Substitutions in a minibinder against D,D-heptose 1,7-bisphosphate phosphatase

The target is bacterial D,D-heptose 1,7-bisphosphate phosphatase.

Target sequence: MRKAVFIDKDGTLIPNVPYNADPAQITLTPGAAEALQLLYAHGYALVVISNQAGIAHGYFGDKDMQRVIDRITGLLRWNDIRLDGFFYCPHHPDGSVKQYAIDCSCRKPKPGMLLKAAGILGIDLDQSWMIGDILHDVEAGNRAGCRTVLLDNGNETEWLINRYRRPLFIAEGLVEAAQLIIKN

Starting binder sequence: MYRYKISVLERDGSGFVLIEDSPTSDKVAVAKDVAARMGAFVVDVLSDDTVATDDFTIVVEEI

Predicted structure:
Amino acid sequence: MRKAVFIDKDGTLIPNVPYNADPAQITLTPGAAEALQLLYAHGYALVVISNQAGIAHGYFGDKDMQRVIDRITGLLRWNDIRLDGFFYCPHHPDGSVKQYAIDCSCRKPKPGMLLKAAGILGIDLDQSWMIGDILHDVEAGNRAGCRTVLLDNGNETEWLINRYRRPLFIAEGLVEAAQLIIKN
Amino acid sequence: MYRYKISVLERDGSGFVLIEDSPTSDKVAVAKDVAARMGAFVVDVLSDDTVATDDFTIVVEEI
Repeated sequence: MRKAVFIDKDGTLIPNVPYNADPAQITLTPGAAEALQLLYAHGYALVVISNQAGIAHGYFGDKDMQRVIDRITGLLRWNDIRLDGFFYCPHHPDGSVKQYAIDCSCRKPKPGMLLKAAGILGIDLDQSWMIGDILHDVEAGNRAGCRTVLLDNGNETEWLINRYRRPLFIAEGLVEAAQLIIKN
Repeated sequence: MYRYKISVLERDGSGFVLIEDSPTSDKVAVAKDVAARMGAFVVDVLSDDTVATDDFTIVVEEI
């Protein structure tokens, strides 16, 4: 079975632009290419795990998501990084598009996308990590049985800690997060 | 070498993309593998009414 790093998209892999579906506005967060190169060189599969509630709110659809995914994989390819998987959840219980306004099993902080990726890609979750910039990412990772790194970039505003919302490490950025992962 | 991009859309609207690199440079071997993956998906959909996949595509690129 493979070890992996699961990584959040908005505010982590790319800057947070709320509900953005325009590929031209997508760039890698400073340090992301270096961090992912380091993880890839140490044998980690790389998997994006993304809540995309903009679909539930009717701001964009699955074809827009395909263009966003193509842009991100292209940026990573330019840096000699292969993304092994990209998983997204279109749901939000308060969404305006009725078919996506559901309480699903995949939306973070639930672990459904990580569990699905592990099944499909043959990932050993207890040798794997989740990186994100909010405690919902930490909770999804912990509930899946991963270790977790929180990026302290100012995006988390609800510091309610319980057994599932406690990160193993807090890092200032992706390079530090990658360094912590390969040491541990 | 060939890179497979496998895109899946589930009935509930969730989706994922997998990226795999082929261990071979033989175009005929790659074509057979693509056909086998497509055939297996069709068999699954026709034989298992619990399969929730709406769309399954494979794109192959020489790298």

All structures and binding outcomes here are computed predictions, with no measurements behind them.

Is the double mutant Glu10Lys and Leu18Lys worth synthesizing for tighter binding? No, it is predicted to bind far worse, so the starting design remains the template, the best design so far. The binder's Glu10 forms a salt bridge with target Lys116, and its Leu18, on the second strand, rests against target Phe87, Ile120 and Leu121. The mutant cannot be placed reliably on the target. Charge repulsion and a lysine in a hydrophobic patch are both plausible causes, but their effects cannot be separated.

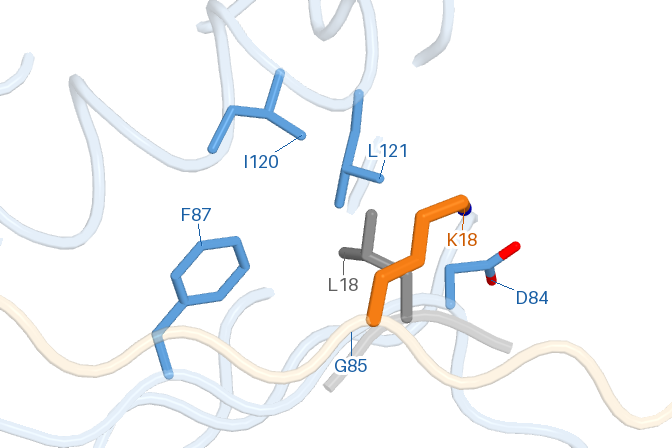
Leu18Lys is shown with the old side chain in gray, the new one in orange, and target Asp84, Gly85, Phe87, Ile120 and Leu121 in blue. In every panel, a dashed line is a polar contact in that particular model; some don't hold up in repeat predictions, and the text doesn't count them.

What consequence does Asp21Gln have for binding? Essentially none is predicted, and the template stays. Asp21, on the binder's second strand, forms a salt bridge with target Arg82, which the neutral glutamine only grazes. Binder Arg3 also leaves Arg82, while binder Ser7 gains a hydrogen bond to target Gln66. The salt bridge therefore seems dispensable, or easily compensated.

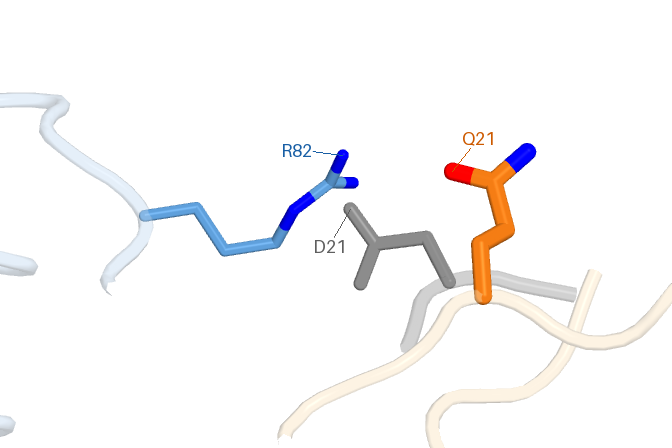
Asp21Gln is shown beside target Arg82.

Is the Glu10Pro mutant a stronger binder than the template? Yes, it is predicted to be stronger, and it becomes the new template. Proline at this first-strand position gives up the salt bridge to target Lys116 and makes no lasting contact itself. Elsewhere, binder Lys5 and Ser7 gain hydrogen bonds to target Gln66, and binder Arg37 gains one to the backbone of target Ile120. Binder Leu9, Asp12 and Glu61 lose interactions with target Asp62, His91 and Arg77, respectively. The benefit may come from this rearrangement, since the proline's own contacts do not explain it.

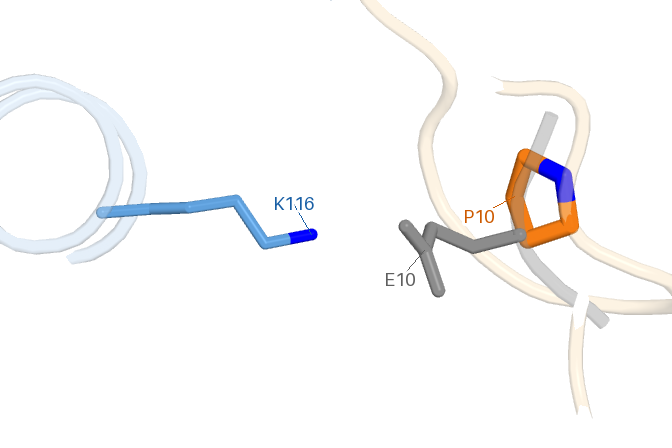
Glu10Pro is shown with target Lys116.

Does Arg37Ile raise binding? It doesn't; it lowers predicted binding sharply and is dropped. From the binder's first helix, Arg37 donates a hydrogen bond to the backbone of target Ile120. The shorter, nonpolar isoleucine side chain cannot do this, and neighbouring binder Met38 loses its hold on Ile120 too. The helix appears to lose an anchor that new contacts elsewhere do not replace.

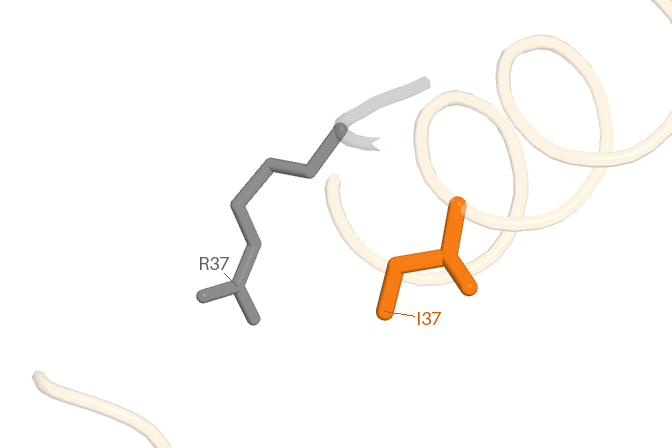
Arg37Ile is shown with the old binder laid onto the new pose and no target residue near enough to draw.

How would you describe the impact of Arg11Lys together with Ile19Phe? Strongly negative, by prediction, and neither is kept. At binder loop position 11, a backbone hydrogen bond moves from target Gln99 to His91. On the second strand, Ile19 lies against target Thr73, Arg82 and Leu83. Phenylalanine keeps the backbone pairing with target Asp84, but packs against Gly85 in place of Arg82, with which it now makes a backbone hydrogen bond. The ring may be too bulky here, though either substitution could be responsible.

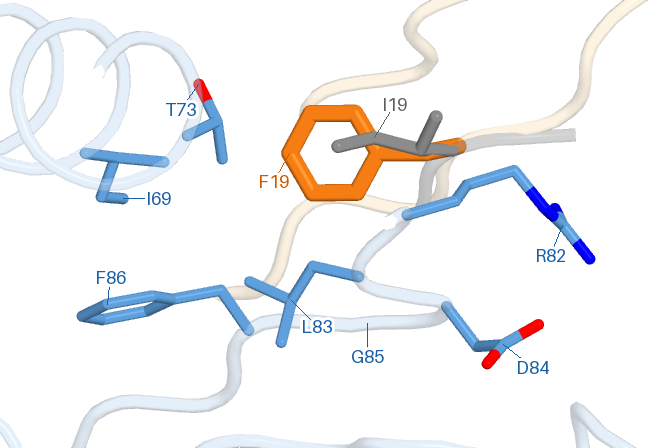
Ile19Phe is shown among target Ile69, Thr73 and Arg82 through Phe86.

Is Phe16Ile predicted to strengthen or weaken binding? It is predicted to strengthen it, and joins Glu10Pro in the template. Phe16, on the binder's second strand, contacts target Phe87, Lys116 and Ile120. Isoleucine keeps Phe87 and Lys116, and binder Ser14 gains contact with target Met113. A side chain branched at its beta carbon suits a strand, and isoleucine may offer that while remaining large enough to cover this patch.

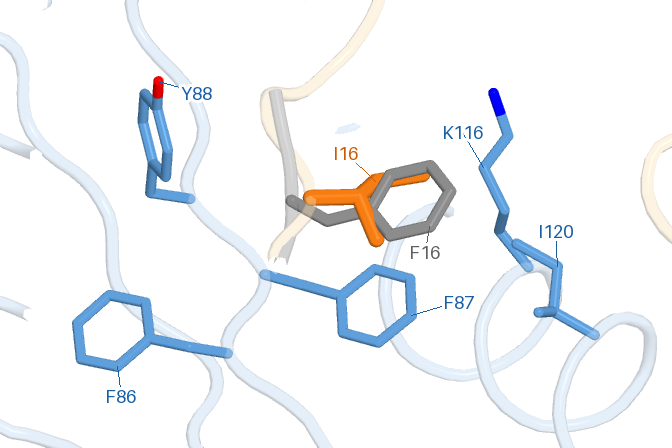
Phe16Ile is shown with target Phe86, Phe87, Tyr88, Lys116 and Ile120.

Would Leu18Glu be worth making for a tighter binder? No, its computed binding is far worse, and the template keeps leucine. With glutamate facing target Phe87, Ile120 and Leu121, no trustworthy bound arrangement emerges. Burying a charge among these nonpolar side chains is probably too costly, which suggests that Leu18Lys also contributed to the earlier double mutant's loss.

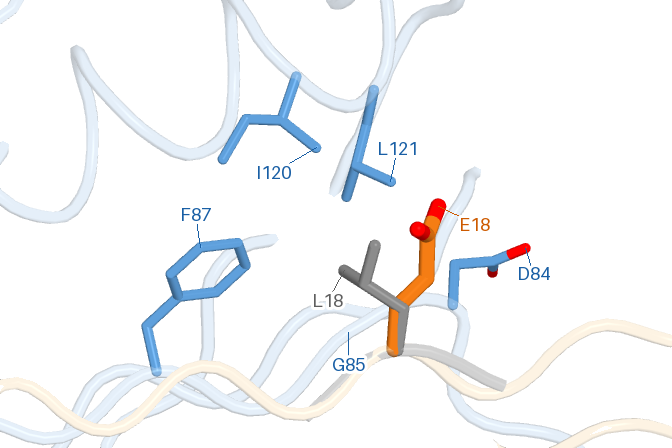
Leu18Glu is shown facing target Asp84, Gly85, Phe87, Ile120 and Leu121.

What does Ile19Gln do to binding? Modelled binding becomes much weaker, so Ile19 stays. Glutamine still touches target Thr73, but loses isoleucine's packing against Arg82 and Leu83 and its backbone pairing with Asp84. A polar side chain seems to loosen this end of the binder's strand. Together with the less clear-cut phenylalanine result, this points to a compact hydrophobic residue here.

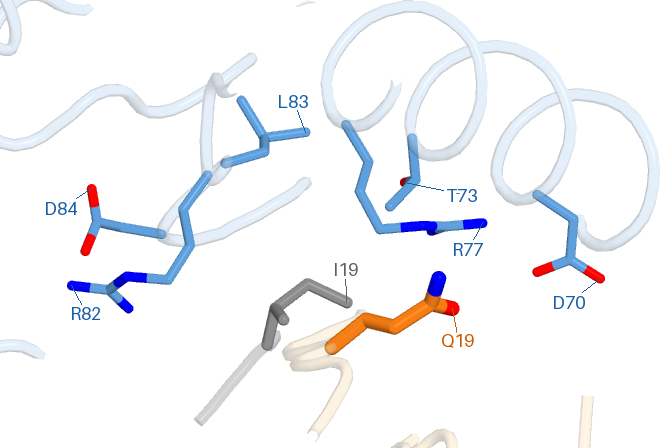
Ile19Gln is shown with target Asp70, Thr73, Arg77, Arg82, Leu83 and Asp84.

Does the Ser7Thr mutant bind more strongly than the template? No, the two are predicted to be about equivalent, and serine is retained. Ser7, on the binder's first strand, hydrogen bonds to target Gln66, whereas threonine only brushes it. Binder Ser14 also slips away from target Cys106 and Met113. These contacts apparently contribute little.

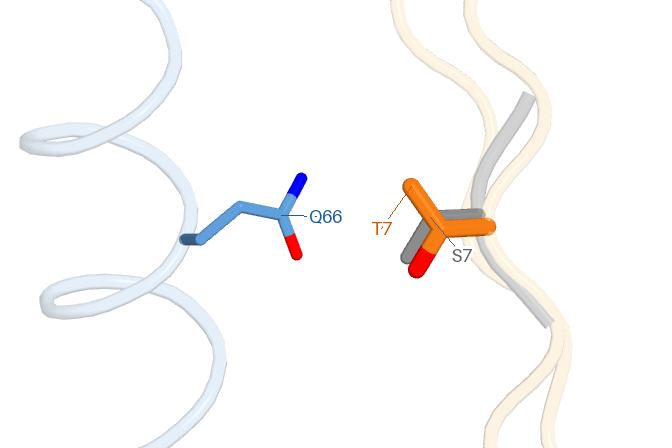
Ser7Thr is shown next to target Gln66.

Does Thr53Ser improve binding? It doesn't; predicted binding falls, and the template is unchanged. Neither residue makes sustained contact with the target from this binder loop. Binder Lys5 loses its hydrogen bond to target Gln66, while other contacts appear, including a salt bridge from binder Glu61 to target Arg77. The contacts do not clearly explain the decline.

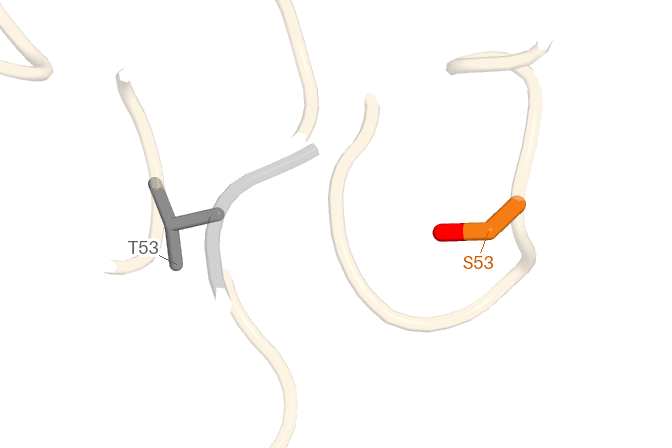
Thr53Ser is shown with the old binder overlaid on the new pose and no target residue within drawing range.

What is the likely impact of Arg37Leu? Very negative for predicted binding, so Arg37 remains. Leucine does lean against target Ile120, but it cannot reproduce arginine's hydrogen bond to that residue's backbone. Isoleucine and leucine both fare badly on this part of the binder's helix, suggesting that hydrophobic contact is no substitute for arginine's reach and polar tip.

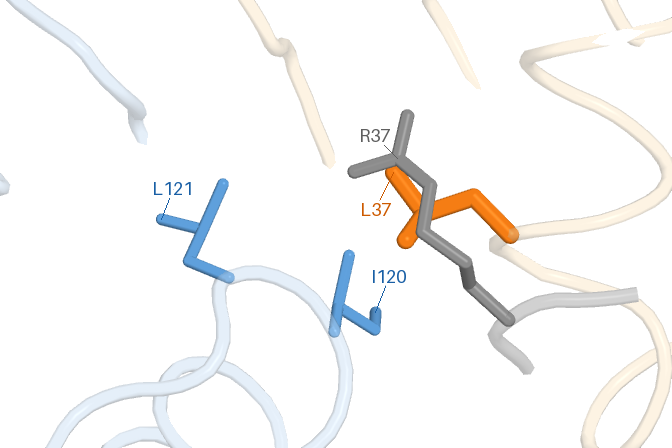
Arg37Leu is shown with target Ile120 and Leu121.

Is Ile16Val expected to strengthen or weaken binding? It is expected to weaken it greatly, and is not carried forward. Valine, one carbon smaller, keeps contact with target Phe87 but no longer reaches Lys116, and binder Arg3 and Ile19 come away from target Arg82. Beta branching alone is evidently insufficient. Phenylalanine and isoleucine both reach Lys116, so the position seems to need a minimum size.

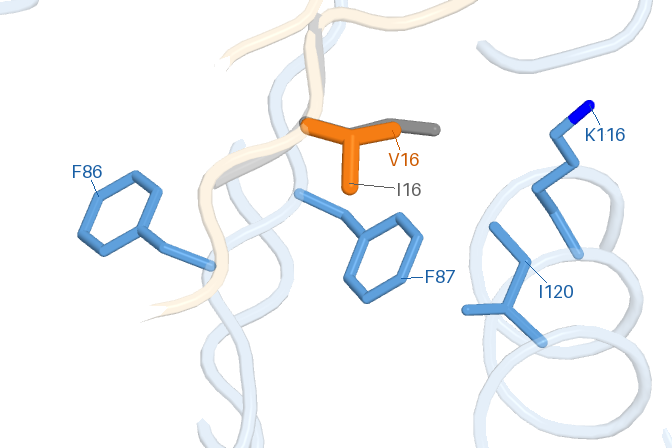
Ile16Val is shown with target Phe86, Phe87, Lys116 and Ile120.

Is Val17Thr worth synthesizing to gain affinity? Probably not; predicted binding looks unchanged, and the template keeps valine. Both residues sit against target Ile69 and pair their backbone with target Phe86. Threonine has nearly valine's shape, which probably explains why the binder's second strand tolerates it. Elsewhere, binder Ile16 gains contact with target Ile120, while binder Ser7 and Ser14 lose contacts.

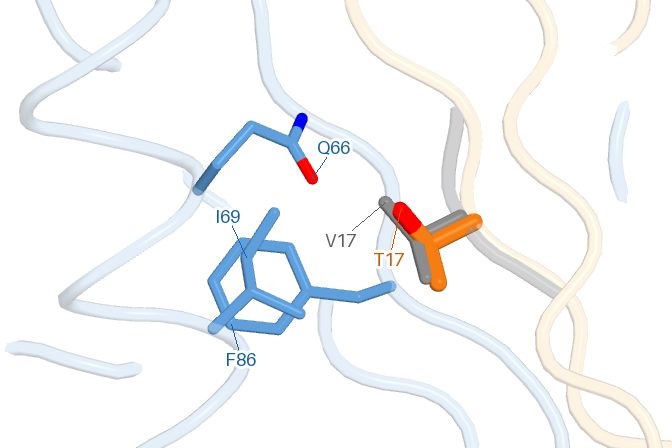
Val17Thr is shown with target Gln66, Ile69 and Phe86.

What effect does Arg3His have on binding? Next to none is computed, and the template stands. Arg3, on the binder's first strand, lies against target Arg82, with its positive charge close to those of both Arg82 and Arg77. Histidine makes no persistent contact. Relief from repulsion may offset the lost packing, or the position may simply matter little.

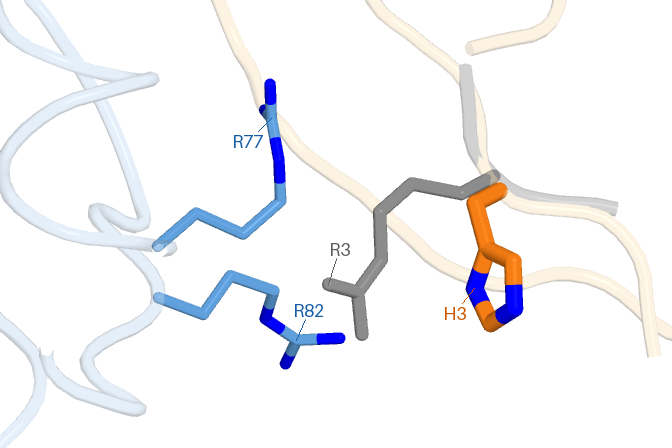
Arg3His is shown near target Arg77 and Arg82.

Is the mutant combining Tyr2Arg and Pro10Glu a stronger binder than the template? Yes, it is modelled as stronger and becomes the template. Both positions are on the binder's first strand. Neither tyrosine nor arginine at position 2 holds onto the target, while Glu10 trades proline's glancing contact with target Tyr100 for the original salt bridge to Lys116. Binder Leu9 and Asp12 regain packing with target Asp62 and His91, and binder Ser14 loosens from target Cys106 and Met113. The salt bridge cannot simply take the credit, since Glu10Pro was itself an improvement. Arg2 may act indirectly, or glutamate may fit better now that position 16 is isoleucine.

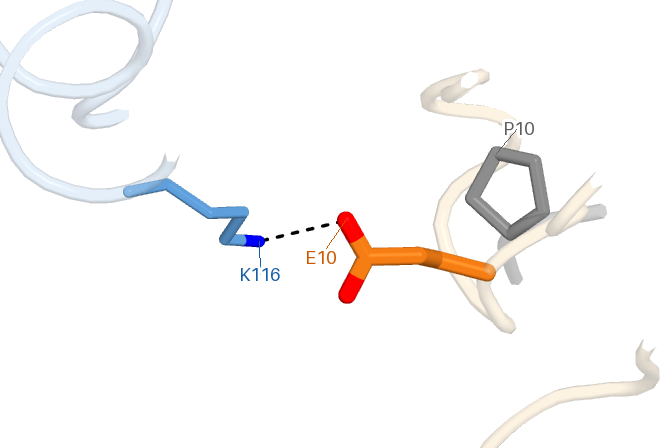
Pro10Glu is shown with target Lys116.

Does Ser14Ala raise binding? It doesn't; predicted binding is flat, and serine stays. On the binder's second strand, Ser14 only skims target Tyr88, Pro90, His91 and Cys106, and alanine has similarly faint contact with Tyr88 and Pro90. The hydroxyl appears to add little.

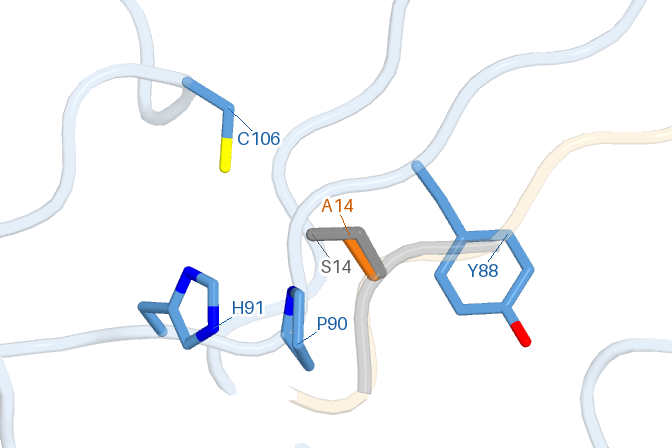
Ser14Ala is shown with target Tyr88, Pro90, His91 and Cys106.

Which design is best overall? It is the template produced by Tyr2Arg and Pro10Glu, which has a confidently modelled interface and is predicted to bind far better than the starting design. Because position 10 has returned to glutamate, it differs from the start only by Tyr2Arg and Phe16Ile.

Final binder sequence: MRRYKISVLERDGSGIVLIEDSPTSDKVAVAKDVAARMGAFVVDVLSDDTVATDDFTIVVEEI

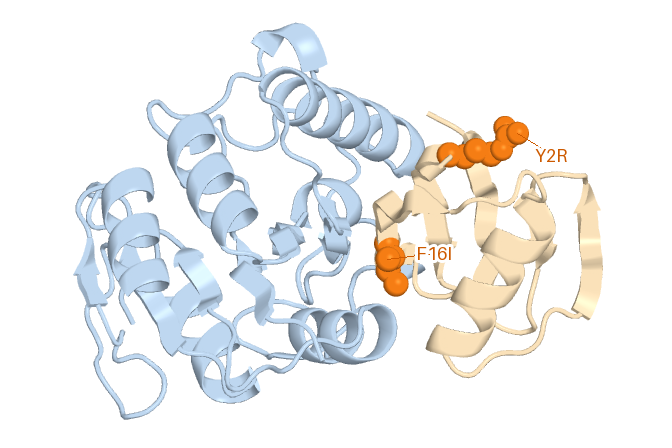
The whole final complex is shown with the target in pale blue, the binder in pale orange, and side chains that differ from the start as orange spheres.

What does this target want from a binder? The predictions favor a strand that pairs with the target's own, with backbone hydrogen bonds from binder Gly15, Val17 and Ile19 to target Tyr88, Phe86 and Asp84. Along it they favor medium-sized hydrophobic side chains: isoleucine at 16 to span target Phe87 and Lys116, leucine at 18 for Phe87, Ile120 and Leu121, and isoleucine at 19 for Thr73, Arg82 and Leu83. On the binder's helix, they favor arginine at 37 to reach the backbone of target Ile120.

Binder positions 3, 7, 14, 17 and 21 tolerate the substitutions tried, and both glutamate and proline at 10 appear in improved designs. The predictions argue against a charge at 18, a polar or possibly a bulky residue at 19, shortening 16 to valine, an aliphatic replacement at 37 and, less strongly, serine at 53.